Client: An arginine on one helix of my target, pyrimidine dimer DNA glycosylase, lies against two helices of a 66-residue minibinder. I want to understand the site around it.

The target sequence is MRLWHETLISDLPRQQLLGQHRECCALRGKGWNRPHATVQYVFDYSPYKLYQYHQLIMEEMKSRTYQPDERWEDPLYRGKACAPYRELEPVTPTKPIYPEHNATYLAECLENLADKGIKLSVRMKQSEKIVDNKRGYPI

The starting binder is DDRIIAILNEYLENNPDLSVAELRAMYDIADRIRRRRGGGRDPDLIFLLEQLEVALDEAERRARRQ

Predicted complex (target, then binder):
């Protein structure tokens, strides 16, 4: 499992979006601070940052008319099988939420999706910065 | 058993519309493996079981909406 780069969330196929929601739920619950190579960095930050990421997933789900369980909107909630946090200090949002969600990480996510047969276009912001190398070499 | 865990993870990932009955069957398989391995300390089984619980809740919600 991995957290998709936050800029890809709006472009994820249904399968990856719903899968990410379940993965966020598991990480917020019993999965918190369990050894996991691809998400180990998540545990170096406040659980509030994972909640912020999960909000992006749930907002996208709602925009597509899915109905995630409203209890996950509470940053203290950890699922049915975990006691909720008694207190969790809000963290000022950053962009990206995780510093690890950089350009290299985006490329890794796109490669992983491509290996699954899922081709997402380069995001509009990156596309605007990609110089079109149609160099105008006429022959 | 590790192969079975990998199959369950792949099946869950690839099938977002599993029925309550299918999800319960998958949960029971994963939970039997967890119990054979001395309970709930295996992170991979913890993650799988938590995801299956969420998927069950989602499937039950879908069934009620019809």
């Amino acid at each position: 499992m991995r957290l998709w780069h936050e800029t890809l969330i709006s472009d994820l196929p249904r399968q990856q979006l719903l899968g990410q929601h379940r993965e966020c739920c598991a990480l917020r619950g019993k999965g918190w601070n369990r050894p996991h190579a691809t998400v180990q960095y998540v545990f170096d930050y406040s659980p509030y940052k994972l909640y912020q990421y999960h909000q992006l997933i749930m907002e996208e789900m709602k925009s597509r008319t899915y109905q995630p369980d409203e209890r996950w909107e509470d940053p203290l909630y950890r699922g049915k099988a975990c006691a909720p946090y008694r207190e969790l200090e809000p963290v000022t949002p950053t962009k990206p939420i995780y510093p690890e969600h950089n350009a290299t990480y985006l490329a890794e996510c796109l490669e992983n999706l491509a290996d699954k047969g899922i081709k997402l276009s380069v995001r509009m912001k990156q596309s605007e910065k990609i110089v079109d190398n149609k160099r105008g070499y006429p022959i | 058993d590790d192969r079975i865990i990998a199959i369950l993870n792949e099946y869950l990932e690839n099938n977002p519309d599993l029925s309550v009955a299918e999800l319960r069957a998958m949960y029971d398989i994963a939970d039997r493996i967890r119990r054979r391995r001395g309970g709930g300390r295996d992170p991979d089984l913890i993650f799988l079981l938590e995801q299956l619980e969420v998927a069950l809740d989602e499937a039950e919600r879908r069934a009620r909406r019809q």

Consultant: That is the target's R22, touched by binder L12 on helix 1 and by Q51 and V54 on helix 3. Every structure and binding change here comes from a computer's assessment of predicted interfaces, with nothing measured. Each design modifies the best design so far.

Client: What do P16L, E50K and E53D do?

Consultant: Predicted affinity falls. Loop residue L16 adds contact with target L18, but on helix 3, K50 loses target A26 and stays beside target K30, where like charges may repel. The three swaps can't be judged separately.

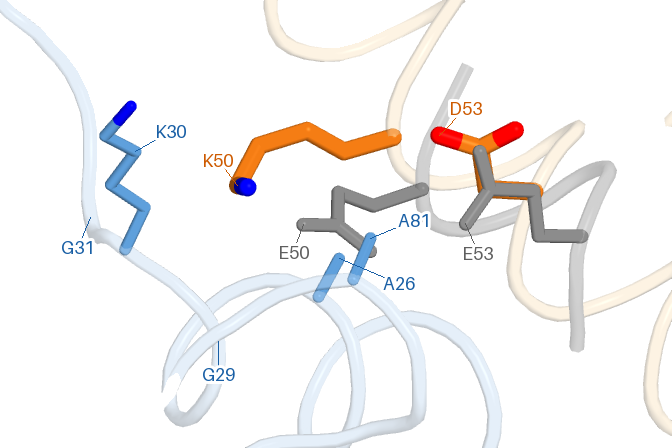
E50K and E53D near target A26, K30 and A81, with old side chains gray, new ones orange and target residues blue. These views use one predicted model apiece and draw its polar contacts as dashes; the discussion ignores those that don't recur across predictions.

Client: And G40D?

Consultant: Predicted binding is improved. The loop glycine had no stable contact, whereas aspartate forms a salt bridge with target K30, a likely source of the gain. D40 is carried forward.

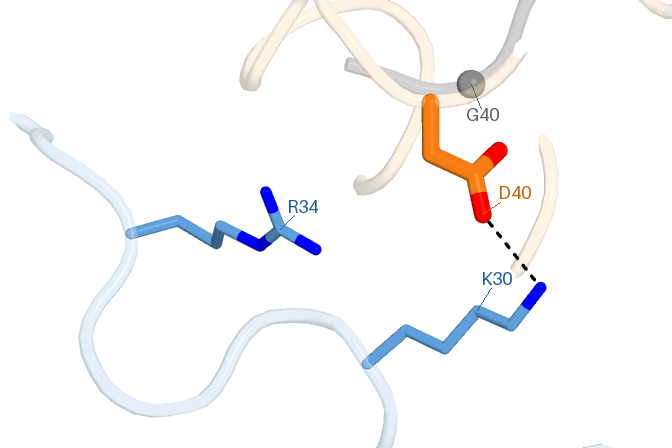
G40D with target K30 and R34.

Client: What about D40I?

Consultant: The modelled interface deteriorates. Isoleucine cannot pair with target K30 and finds no other lasting partner, which suggests the charge helps here.

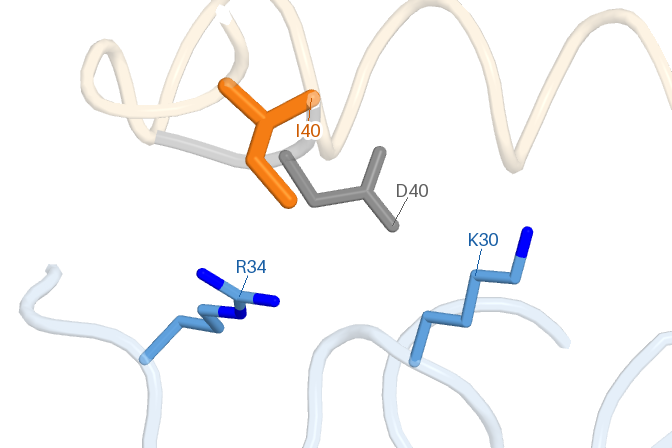
D40I with target K30 and R34.

Client: How do L23V, D40G and P43A fare?

Consultant: That design ranks lower. The bridge to target K30 goes, and on helix 3, alanine only grazes target P35, where proline sat snugly. Position 23, on helix 2, stays off the interface. Undoing G40D could explain the drop by itself.

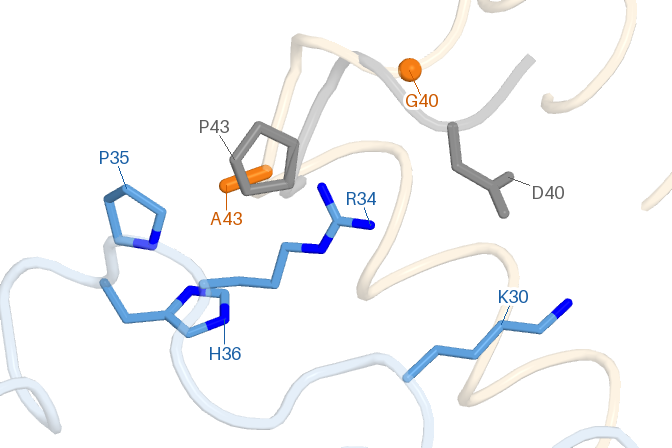
P43A and D40G with target K30, R34, P35 and H36.

Client: What does Q51R do?

Consultant: Predicted affinity falls sharply, and the model cannot place the binder reliably. Glutamine lay against target R22 and E23; arginine may bring too much bulk and positive charge beside R22.

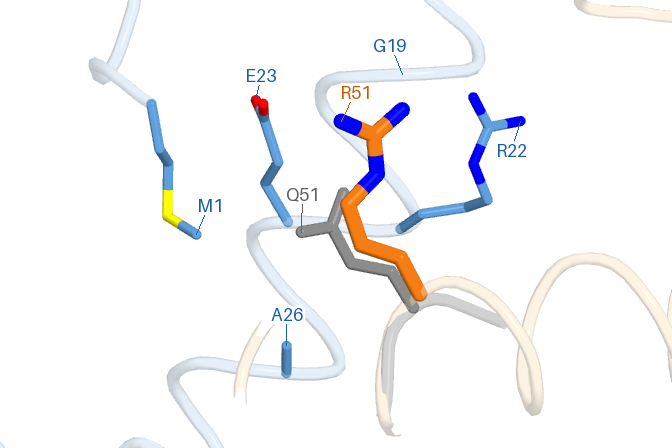
Q51R laid onto the earlier design's pose, with target R22 and E23.

Client: And Q51S?

Consultant: The predicted effect is strongly negative. Serine gives up target R22 and E23 and just brushes target A26, so it seems too short for this spot.

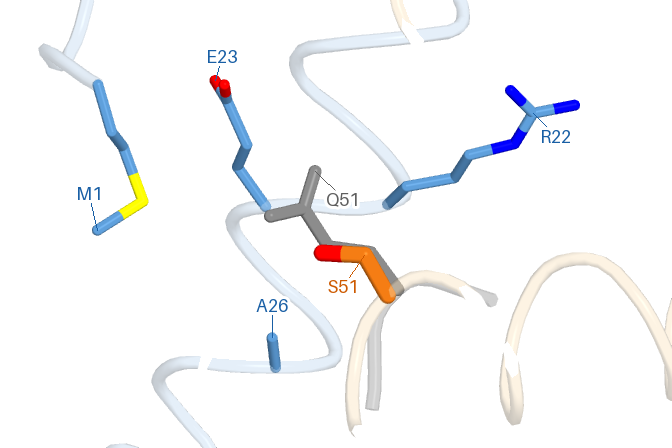
Q51S with target R22, E23 and A26.

Client: What about Q51M?

Consultant: Predicted affinity rises, and M51 is kept. Methionine retains target R22 and E23, its uncharged, greasy length probably suiting the hydrocarbon parts of their side chains. Target R22 also gains contact with binder A55, a backbone hydrogen bond with binder P16, and a salt bridge with binder E58, which leaves target H21.

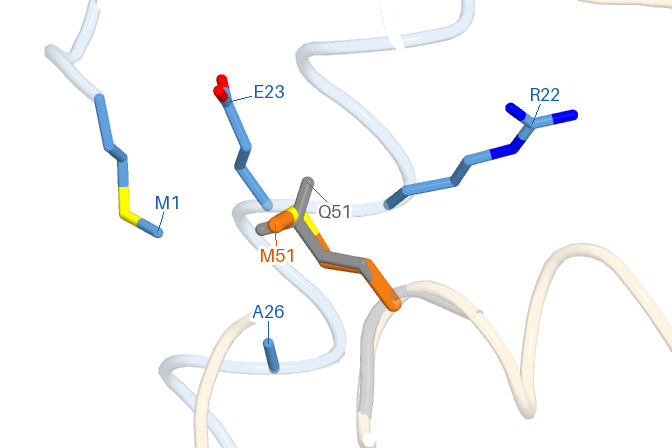
Q51M with target M1, R22, E23 and A26.

Client: How about E50N with E53S?

Consultant: Predicted binding is reduced. N50 loses target A26, and S53 loses a faint contact with target A81. Binder D40 and I46 also part from target K30, perhaps because less negative charge surrounds that lysine.

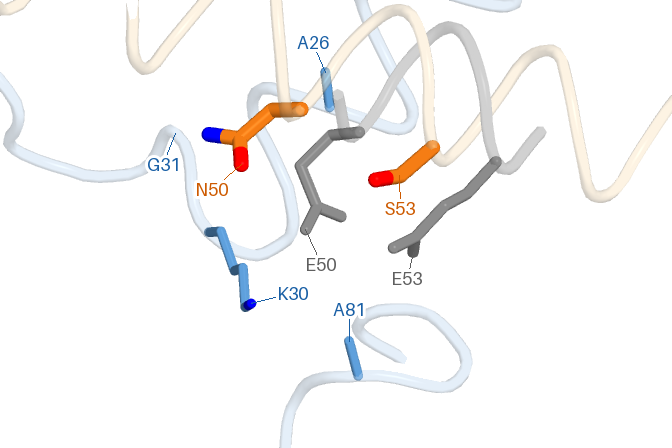
E50N and E53S with target A26, K30 and A81.

Client: And E50A?

Consultant: Predicted binding is essentially unchanged, so the swap is not kept. Alanine still touches target A26 but not K30, which now pairs with binder E53 instead of D40. Glutamate at 50 looks dispensable, possibly because another acid is available.

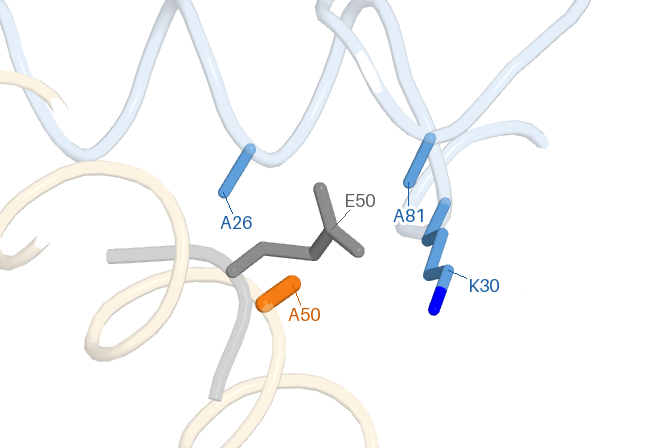
E50A with target A26, K30 and A81.

Client: What do A6R and E10P do?

Consultant: The design ranks about level, and neither swap stays. These helix 1 positions have no persistent target contact before or after, which may explain why even a helix-straining proline is tolerated.

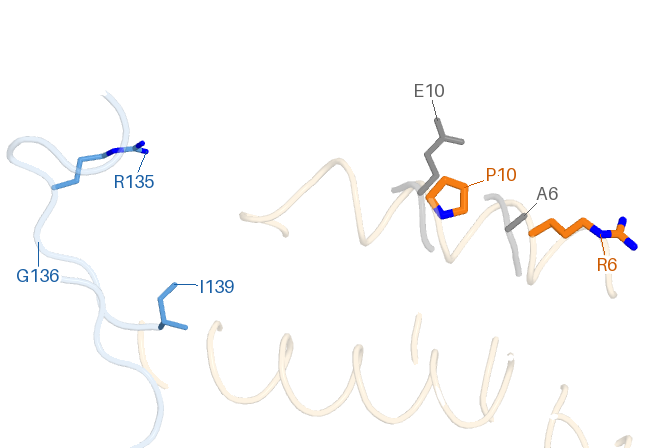
E10P and A6R with target R135, G136 and I139.

Client: What about I46D with F47M?

Consultant: The modelled interface deteriorates badly. On helix 3, D46 gains a salt bridge to target R34 but gives up isoleucine's packing against it and target K30. M47 keeps target M1, A26, L27 and G31, but loses phenylalanine's reach to R34 and H36. Binder D40's bridge goes too, so the new charge pair seems poor compensation.

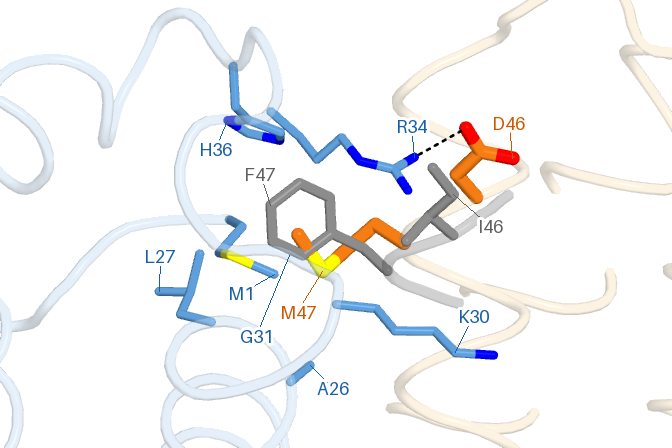
F47M and I46D with target M1, L27, K30, R34 and H36.

Client: And N9K with E58R?

Consultant: Predicted affinity falls steeply, with no dependable placement of the binder. N9, on helix 1, had no regular partner, while E58 paired with target R22. Repulsion between arginines is the likelier cause, though untested alone.

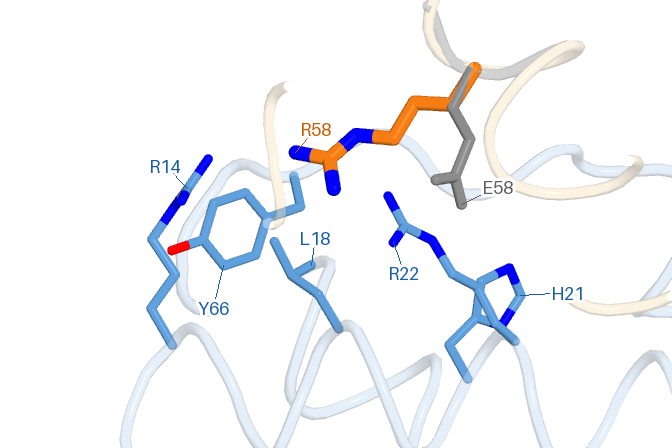
E58R laid onto the earlier design's pose, with target H21 and R22.

Client: How do E13K, R34K and A55V fare?

Consultant: That design ranks far lower. On helix 1, K13 keeps the backbone hydrogen bond to target Q15, but a salt bridge with target K116 becomes a meeting of like charges. V55 still touches target R22 and might crowd it. The binder's position 34, on helix 2, has no firm contact either way.

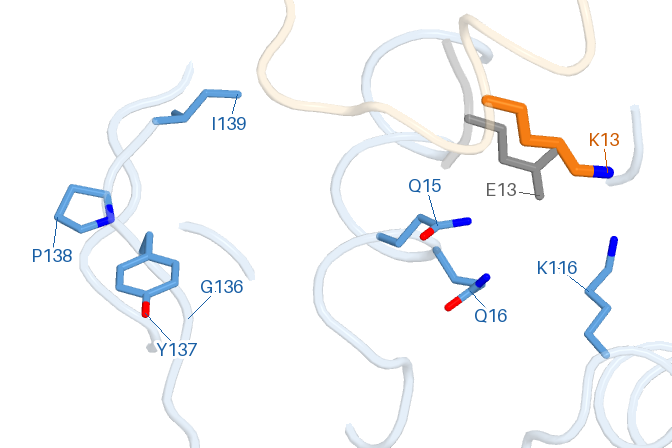
E13K with target Q15 and K116.

Client: What about E13H with E50G?

Consultant: The predicted effect is positive, and both are carried forward. H13 keeps the backbone bond to target Q15 but drops the bridge to K116. G50 loses target K30 and only skims A26. Since contacts are lost, they don't explain the gain.

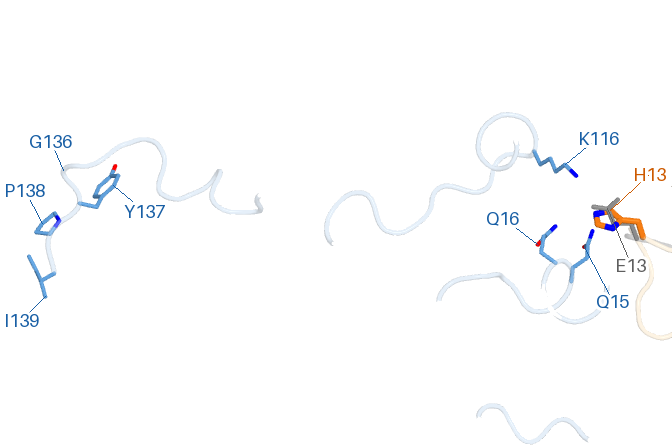
E13H with target Q15 and K116.

Client: And E10Y, N14H and F47E?

Consultant: Predicted binding is reduced. Y10 stays off the interface, and H14 loses asparagine's hydrogen bond to target Q15. E47 keeps target M1 and hydrogen-bonds to H36, but loses L27, G31 and R34. A charge probably suits that largely nonpolar patch poorly.

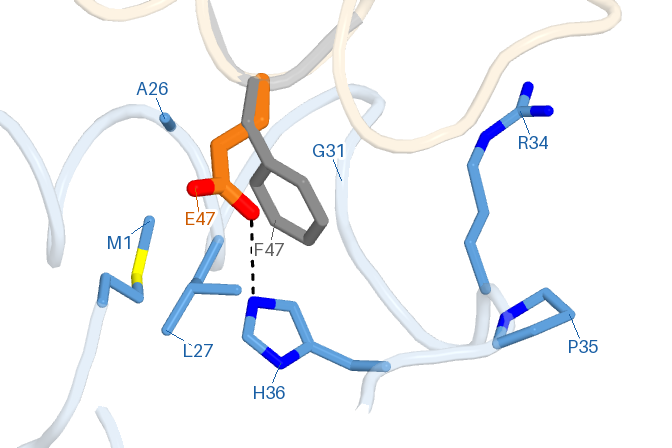
F47E with target M1, L27, G31, R34 and H36.

Client: What do H13T, P43M and I46W do?

Consultant: The predicted effect is negative, and large. T13 loses the backbone bond to target Q15. M43 and W46 each add contact with target R34, but binder D40 loses a backbone hydrogen bond it had with that arginine. The extra bulk may be displacing the binder's loop.

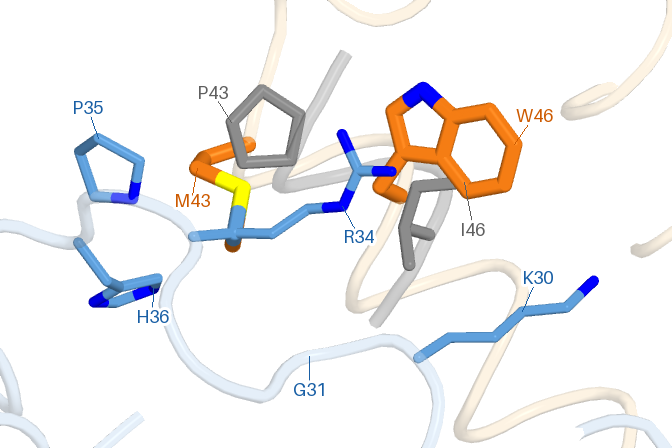
P43M and I46W with target K30, R34 and P35.

Client: How about F47I?

Consultant: Predicted affinity holds about steady, and phenylalanine stays. Isoleucine keeps target M1 and L27 and adds A26, while losing G31, R34 and H36. An aromatic ring appears unnecessary here.

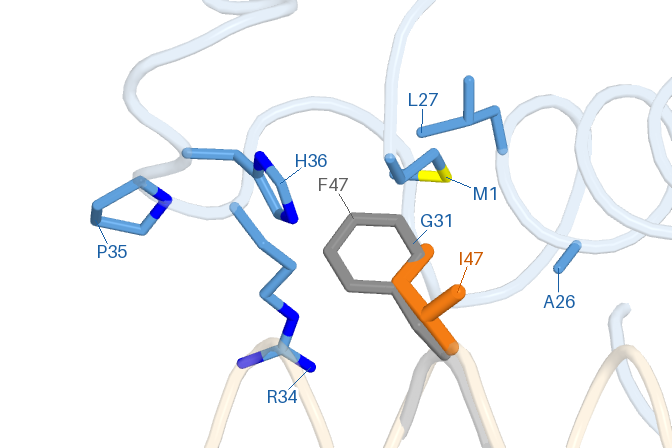
F47I with target M1, A26, L27 and H36.

Client: And L18A?

Consultant: The modelled interface is much the same, so the swap is dropped. Neither side chain at this binder loop position engages the target.

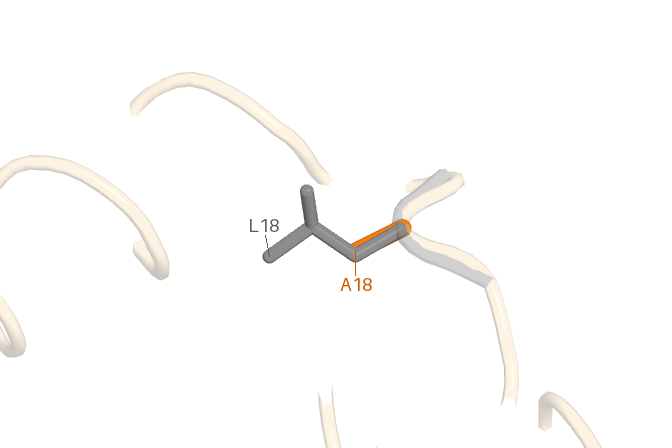
L18A, with no target residue close enough to be drawn.

Client: What about R37P, F47L and A63E?

Consultant: Predicted affinity rises, and all three are kept. L47 rests against target M1, A26, L27 and H36, releasing G31 and R34. Binder D44 now hydrogen-bonds to target H36, and binder M51 reaches target M1. Leucine may allow a closer fit, but P37 in the loop and E63 on helix 3, though without target contacts, could contribute through shape or charge.

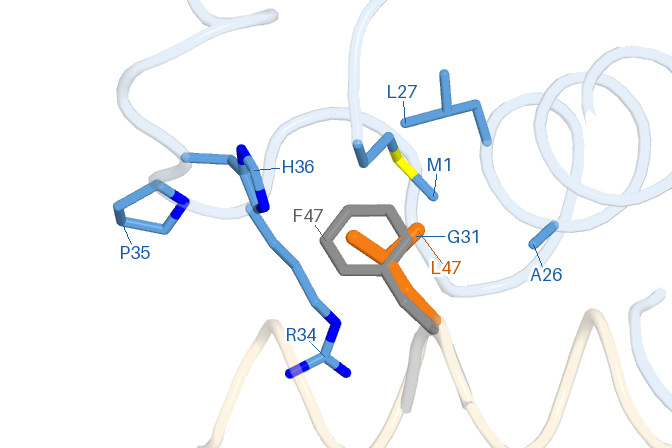
F47L with target M1, A26, L27 and H36.

Client: Which design is best overall?

Consultant: That last one, which ranks far higher than the start and has a confidently predicted interface. It carries E13H, R37P, G40D, F47L, E50G, Q51M and A63E.

Its sequence is DDRIIAILNEYLHNNPDLSVAELRAMYDIADRIRRRPGGDRDPDLILLLGMLEVALDEAERRERRQ

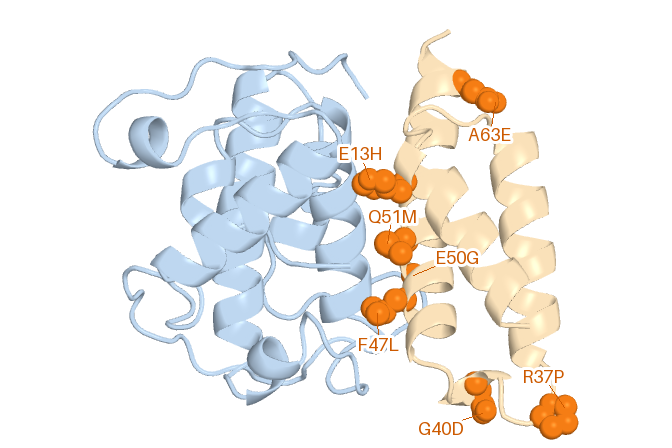
The final complex, with the target pale blue, the binder pale orange and side chains that differ from the start as orange spheres.

Client: So what does this target want from a binder?

Consultant: The predictions favor an interface carried by binder helix 3. Position 51 wants a long, uncharged side chain such as methionine against target R22 and E23, with V54 and A55 alongside and E58 balancing R22's charge. Position 47 suits leucine, isoleucine or phenylalanine over target M1 and L27. Binder P43 and I46 cover target P35, R34 and K30, while position 50 can be tiny.

At the edges, they favor aspartate at binder position 40, though its partner shifts from target K30 to R34, and a backbone bond from position 13 to target Q15. Binder D17 and D57 pair with target R14 and K80, but neither is tested.

The clearest things to avoid are arginine or serine at 51 and loss of the acid at 40. With less certainty, since these swaps come in groups, the predictions also disfavor positive charges at 13, 50 and 58, acids at 46 and 47, and extra bulk at 43 and 46.